Editing a nanobody against a PemK/MazF toxin

The target is a PemK/MazF family toxin from a type II toxin-antitoxin system of Chryseobacterium. The site combines helices with a short stretch of strand and nearby loops, and mixes hydrophobic side chains with many acidic ones.

Target sequence: MSFKRGQIIYHNFILPDKSESDLHPVIILSNESVTDICEMYVGLMITSSDRYAEDLFTFELEEKMILNNKLNKENRFVRLQLIAYFSCKTAQSDVKGTVKDIYMDLILDTQRERVFNEEI

Starting nanobody: QVQLVESGGGLVQAGGSLRLSCAASGYTSAIRLEGWYRQAPGKERELVAGILVRSGNTYYADSVKGRFTISRDNAKNTVYLQMNSLKPEDTAVYYCAAFVYIRGNKWYWGQGTQVTVSS

Residues are numbered sequentially along each chain, not by an antibody scheme. All structures and binding effects here come from computation, not measurement. Each step edits the template, the best binder so far, in its recognition loops (CDR1, CDR2 and CDR3).

1. What do R103→W and W107→F in CDR3 do? Prediction: The pair is predicted to weaken binding. The new tryptophan rests on target L56, which arginine only grazed. Phenylalanine at 107 cannot make the old hydrogen bond to target E62 and loses target Y103, which may outweigh that gain.

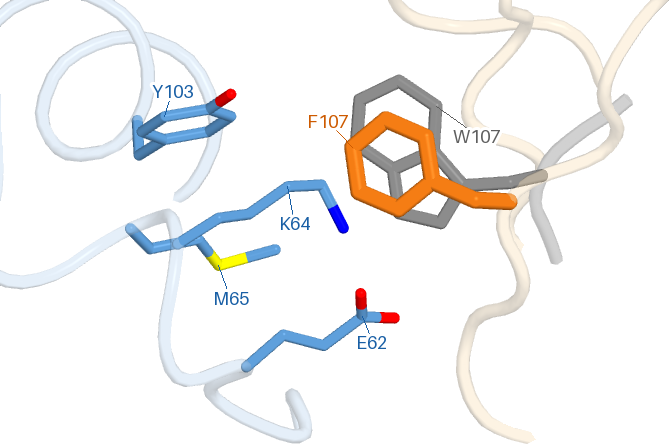
W107→F beside target E62, K64, M65 and Y103, with the old side chain gray, the new one orange and target residues blue. These views use one predicted model apiece and draw its polar contacts as dashes; the text follows the consensus of the predictions, so the two can differ.

2. How do L52→F and Y59→F in CDR2 fare? Prediction: The design ranks far lower. Binder F52 adds target I102 and D109 to leucine's contacts with D105 and L106. Without its hydroxyl, position 59 loses a hydrogen bond to target D105 and touches only I102. Either the added bulk or the missing hydroxyl could be responsible.

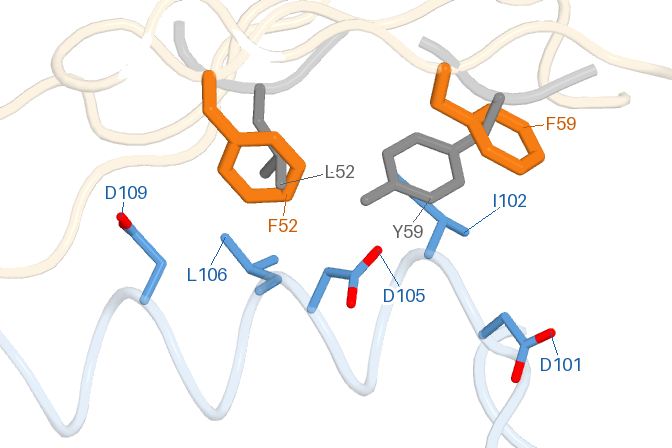
L52→F and Y59→F with target D101, I102, D105, L106 and D109.

3. What follows from R54→K in CDR2 and W107→Y in CDR3? Prediction: By the model, this variant is far less likely to bind. In the template, R54 brushes target E113, while W107 bonds to target E62 and lies against K64 and Y103. The variant cannot be placed reliably, so its contacts are unknown.

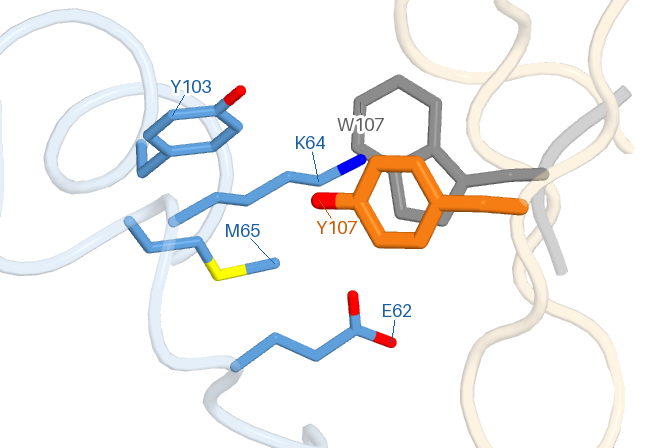
W107→Y near target E62, K64, M65 and Y103.

4. What if two tyrosines change, Y59→N in CDR2 and Y101→L in CDR3? Prediction: Predicted binding is weaker. Asparagine keeps target I102 but loses D101 and D105. Leucine keeps target T110 and R114 but has no hydroxyl for the backbone of L56 and T58. This step cannot separate the two losses.

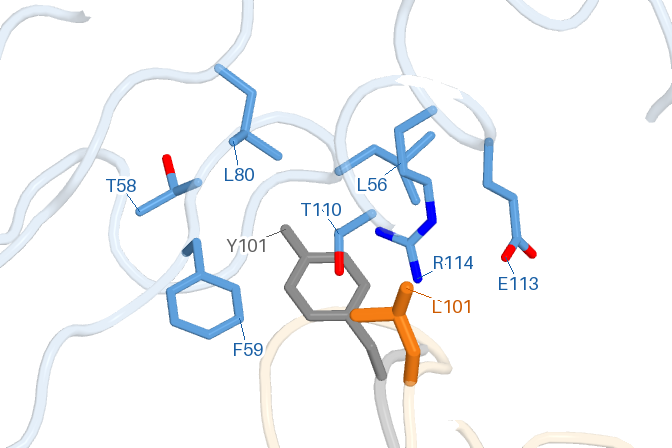
Y101→L among target L56, T58, F59, T110 and R114.

5. What comes of R103→V and G104→A in CDR3? Prediction: The edits are predicted to impair binding. Valine settles against target E54 and D55, alanine stays as marginal as glycine was, and binder Y101 loses target L56. Nonpolar replacements may suit this acidic loop poorly.

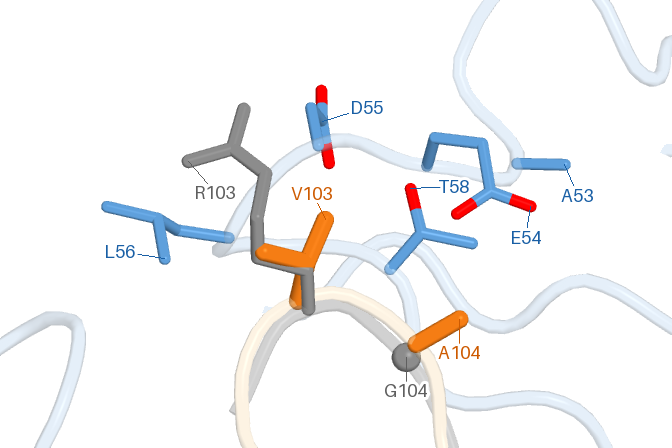
R103→V and G104→A beside target A53, E54, D55, L56 and T58.

6. How does the binder respond to R32→N in CDR1 and Y59→V in CDR2? Prediction: It ranks far lower, and no dependable pose emerges. The edits remove both the charge that paired with target E113 and the tyrosine that covered target D101, I102 and D105, so neither can be singled out.

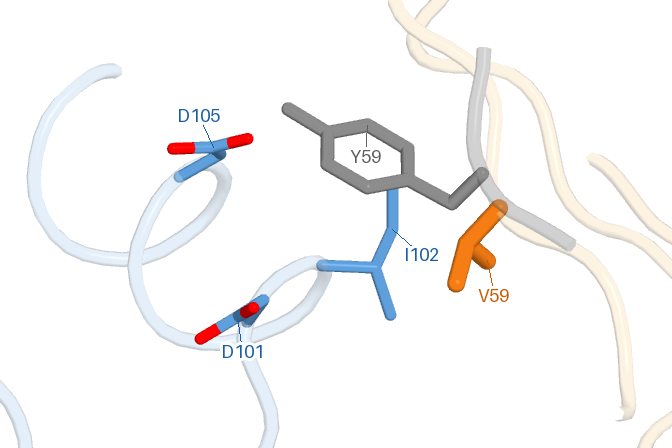
Y59→V near target D101, I102 and D105.

7. What about R32→M in CDR1 with F99→N in CDR3? Prediction: Together they are predicted to improve binding. Methionine trades the salt bridge to target E113 for packing against D109, and removes a positive charge from beside target R114. Asparagine keeps target L106 but releases F59, which binder N105 now touches. Relief of charge repulsion may contribute, though neither edit is isolated. Both enter the template.

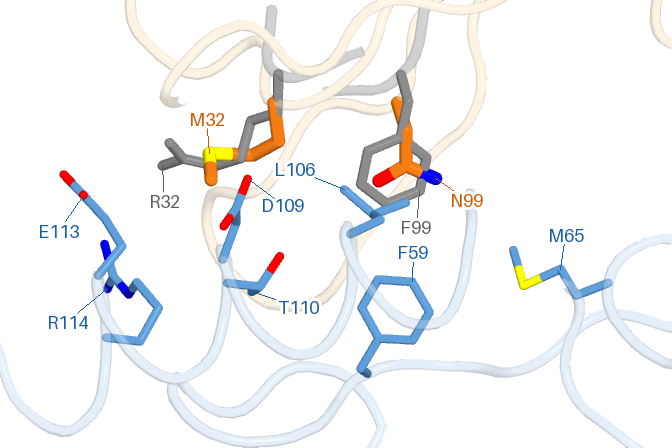
R32→M and F99→N with target F59, L106, D109, E113 and R114.

8. What does E34→M in CDR1 do? Prediction: Predicted binding is stronger, and the edit is kept. Neither side chain touches the target consistently, and binder N105 loses its packing against target E60, so the contacts do not explain the gain. An effect within the nanobody itself is possible.

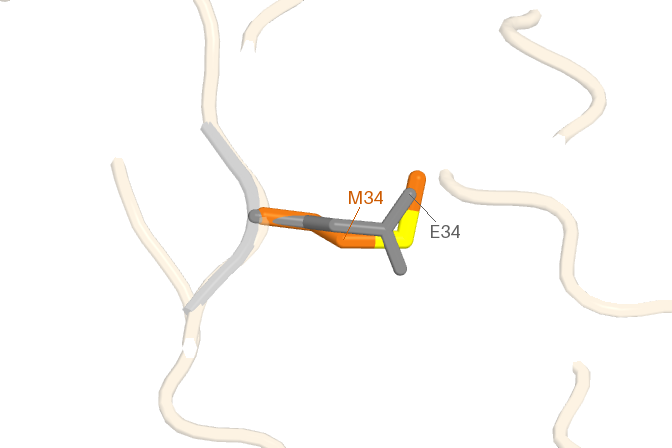
E34→M, with no target residue close enough to draw.

9. How does G104→K in CDR3 fare? Prediction: It ranks lower than the template. Lysine forms a salt bridge with target E54, but glycine's backbone hydrogen bond to target D55 disappears. Binder Y101 also loses packing against target L56 and T58, suggesting that lysine unsettles the loop as it is arranged here.

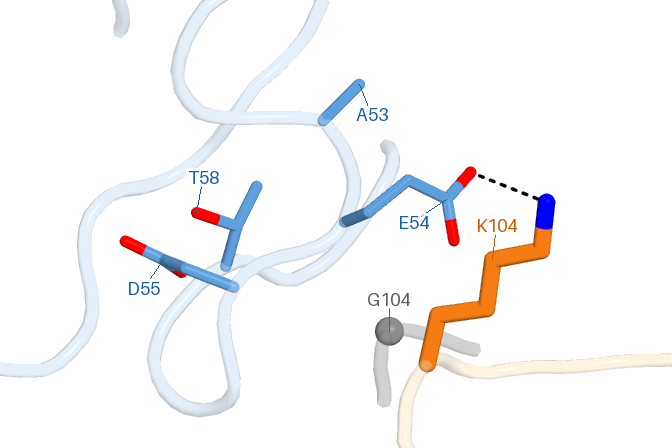
G104→K beside target A53, E54, D55 and T58.

10. What happens with M32→V in CDR1 and Y59→L in CDR2? Prediction: Predicted binding is much weaker, with no trustworthy pose. Valine may be too short to reach target D109 as methionine did, and leucine lacks the ring and hydroxyl that tyrosine set against the target helix around D105.

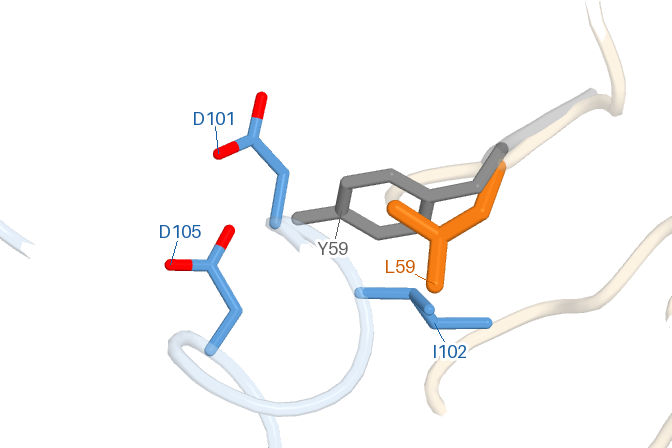
Y59→L, with the variant laid onto the template's pose, near target D101, I102 and D105.

11. What is the effect of G50→K and S55→A in CDR2? Prediction: The model makes binding far less likely and gives no reliable pose. The original residues only skim target I102 and D109, respectively. There may be too little room for a long, charged side chain at 50, although the serine edit could also matter.

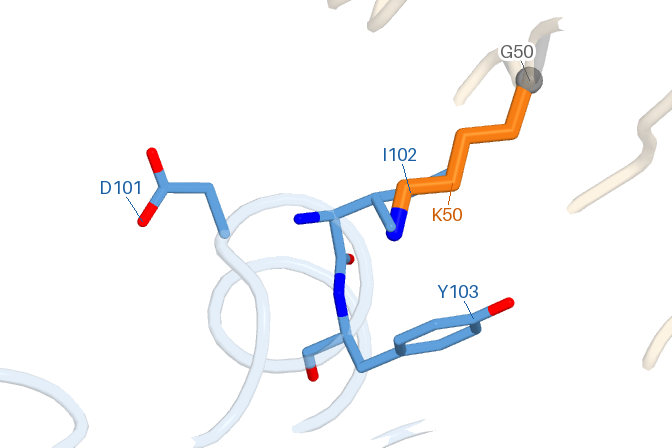
G50→K, with the variant laid onto the template's pose, near target D101, I102 and Y103.

12. What does L52→F in CDR2 do by itself? Prediction: It is predicted to weaken binding greatly. Leucine sat on target D105 and L106, whereas phenylalanine lies further along the helix, on L106, D109, T110 and E113. The pose shifts, breaking the hydrogen bond from the binder's framework Y37 to target Y103. The ring appears too bulky for the original fit.

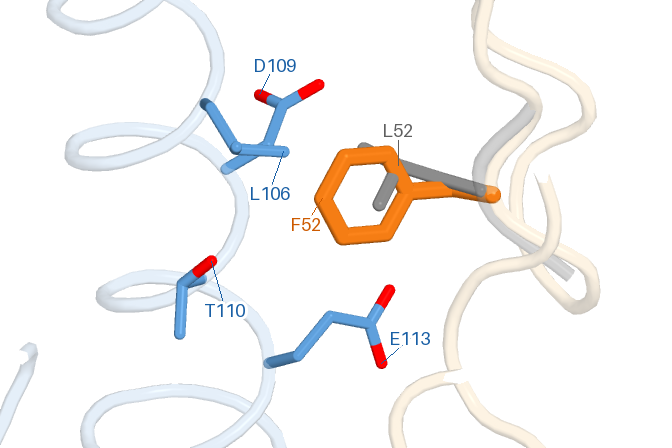
L52→F, with the old binder laid onto the new pose, beside target L106, D109, T110 and E113.

13. Where do N105→Q and W107→Y in CDR3 leave the design? Prediction: It ranks far lower, and its placement is uncertain. Asparagine touched target F59 and bonded to the E60 backbone, while tryptophan spanned target E62, K64, M65 and Y103. A longer amide and a smaller ring may fail to reproduce that geometry.

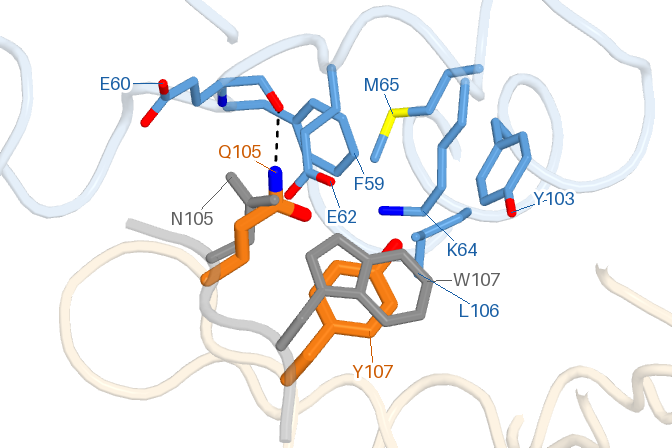
N105→Q and W107→Y with target F59, E60, E62, K64, M65 and Y103.

14. What if CDR2 takes L52→I and R54→S? Prediction: This is predicted to impair binding. Isoleucine retains target D105 and L106 and adds D109. Serine exchanges arginine's salt bridge with target E113 for a hydrogen bond to D109. Losing a positive charge beside this acidic helix is a plausible cost, as is the altered branching at 52.

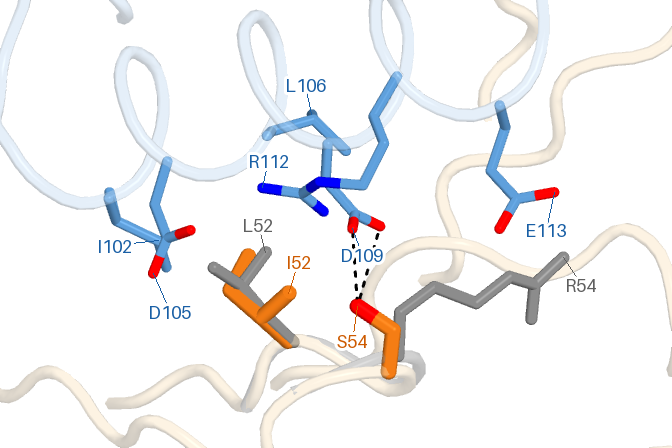
L52→I and R54→S beside target D105, L106, D109, R112 and E113.

15. How do G50→P and S55→A in CDR2 compare with the template? Prediction: Predicted binding is far weaker. Proline now presses on target I102, while the binder's framework L47 loses that contact. Position 55 still only grazes target D109. Such small changes hardly explain the drop, though proline may strain the backbone.

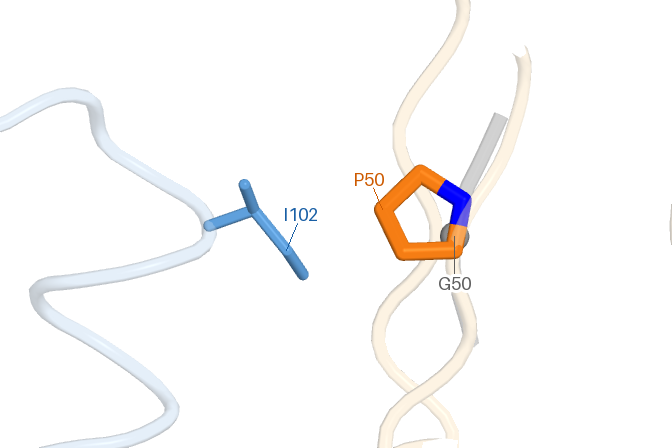
G50→P next to target I102.

16. What results from combining Y101→L and G104→K in CDR3? Prediction: The combination is predicted to strengthen binding. Leucine gives up tyrosine's hydrogen bonds to the backbone of target L56 and T58 and lies against T110, E113 and R114. Lysine replaces glycine's backbone link with bonds to the backbone of target A53, D55 and T58. Since lysine ranked lower alongside binder Y101 in step 9, the smaller leucine probably frees room for its amino group. Both edits join the template.

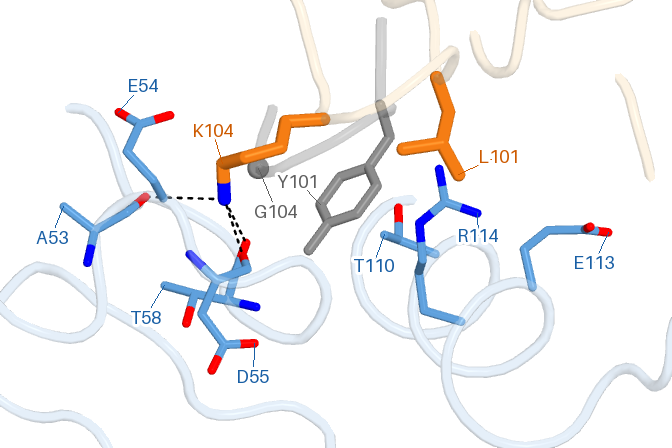
Y101→L and G104→K among target A53, D55, T58, T110, E113 and R114.

17. What does N105→R in CDR3 bring? Prediction: The variant ranks far lower. Arginine keeps target F59 and gains a bond to the E60 backbone and a salt bridge with E62, but loses asparagine's hydrogen bond to target T110. Binder K104 also lets go of target A53. The longer side chain may disturb the loop more than its charge repays.

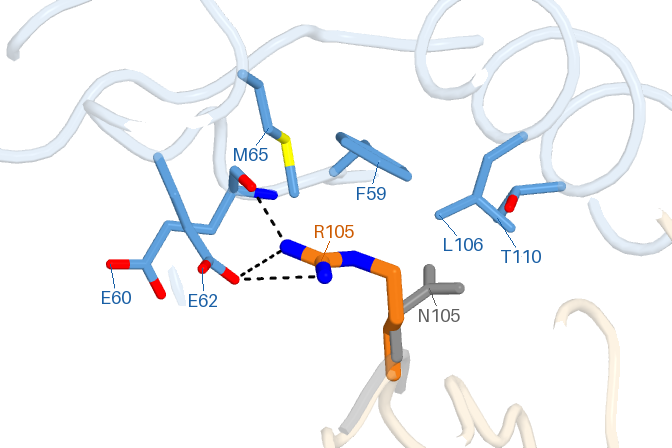
N105→R near target F59, E60, E62 and T110.

18. How do N99→S and W107→Y in CDR3 fare? Prediction: They are predicted to impair binding severely. Serine still touches target L106. Tyrosine keeps target K64 and M65 but loses Y103 and the bond to E62, and binder K104 loses its bonds to target D55 and T58. The disturbance seems to spread along CDR3.

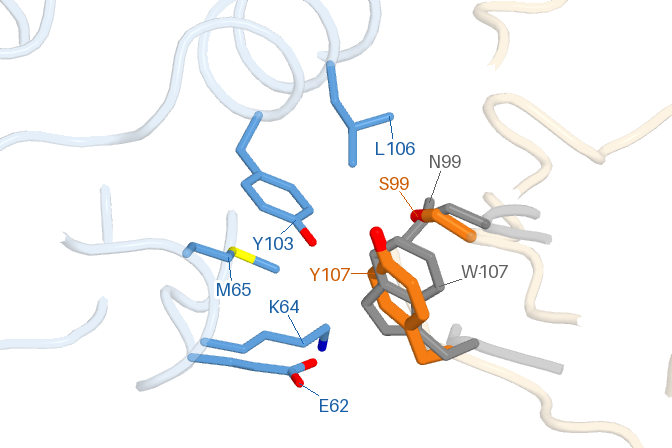
N99→S and W107→Y with target E62, K64, M65, Y103 and L106.

The best design is the template from step 16, carrying R32→M, E34→M, F99→N, Y101→L and G104→K. It ranks far higher than the start, and its interface is modelled with confidence.

Final sequence: QVQLVESGGGLVQAGGSLRLSCAASGYTSAIMLMGWYRQAPGKERELVAGILVRSGNTYYADSVKGRFTISRDNAKNTVYLQMNSLKPEDTAVYYCAANVLIRKNKWYWGQGTQVTVSS

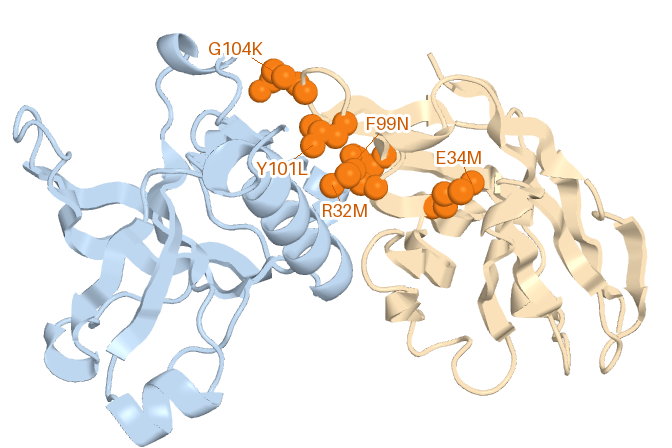
The final complex, with the target pale blue, the binder pale orange and side chains that differ from the start as orange spheres.

Against this target, the predictions favor covering the helical patch at I102 and L106 with hydrophobic binder residues: M32, L33, L47, L52 and Y59. They also favor binder W107, which bonds to target E62 and joins binder Y37 in holding target Y103. Every design replacing binder Y59 or W107 ranks lower, although each also carries another edit.

In CDR3, the favored arrangement pairs a compact leucine at 101 with a lysine at 104 that reaches the target backbone, alongside small amides at 99 and 105. Binder arginines at 54 and 103 face acidic target residues, and methionine is preferred to glutamate at binder position 34 despite making no steady contact.

The predictions argue against phenylalanine at binder position 52, arginine at 105, and lysine at 104 while tyrosine remains at 101. Less directly, they discourage replacing binder G50 and S55, which are only changed together. A new salt bridge is no assurance of stronger predicted binding when neighbouring contacts are lost.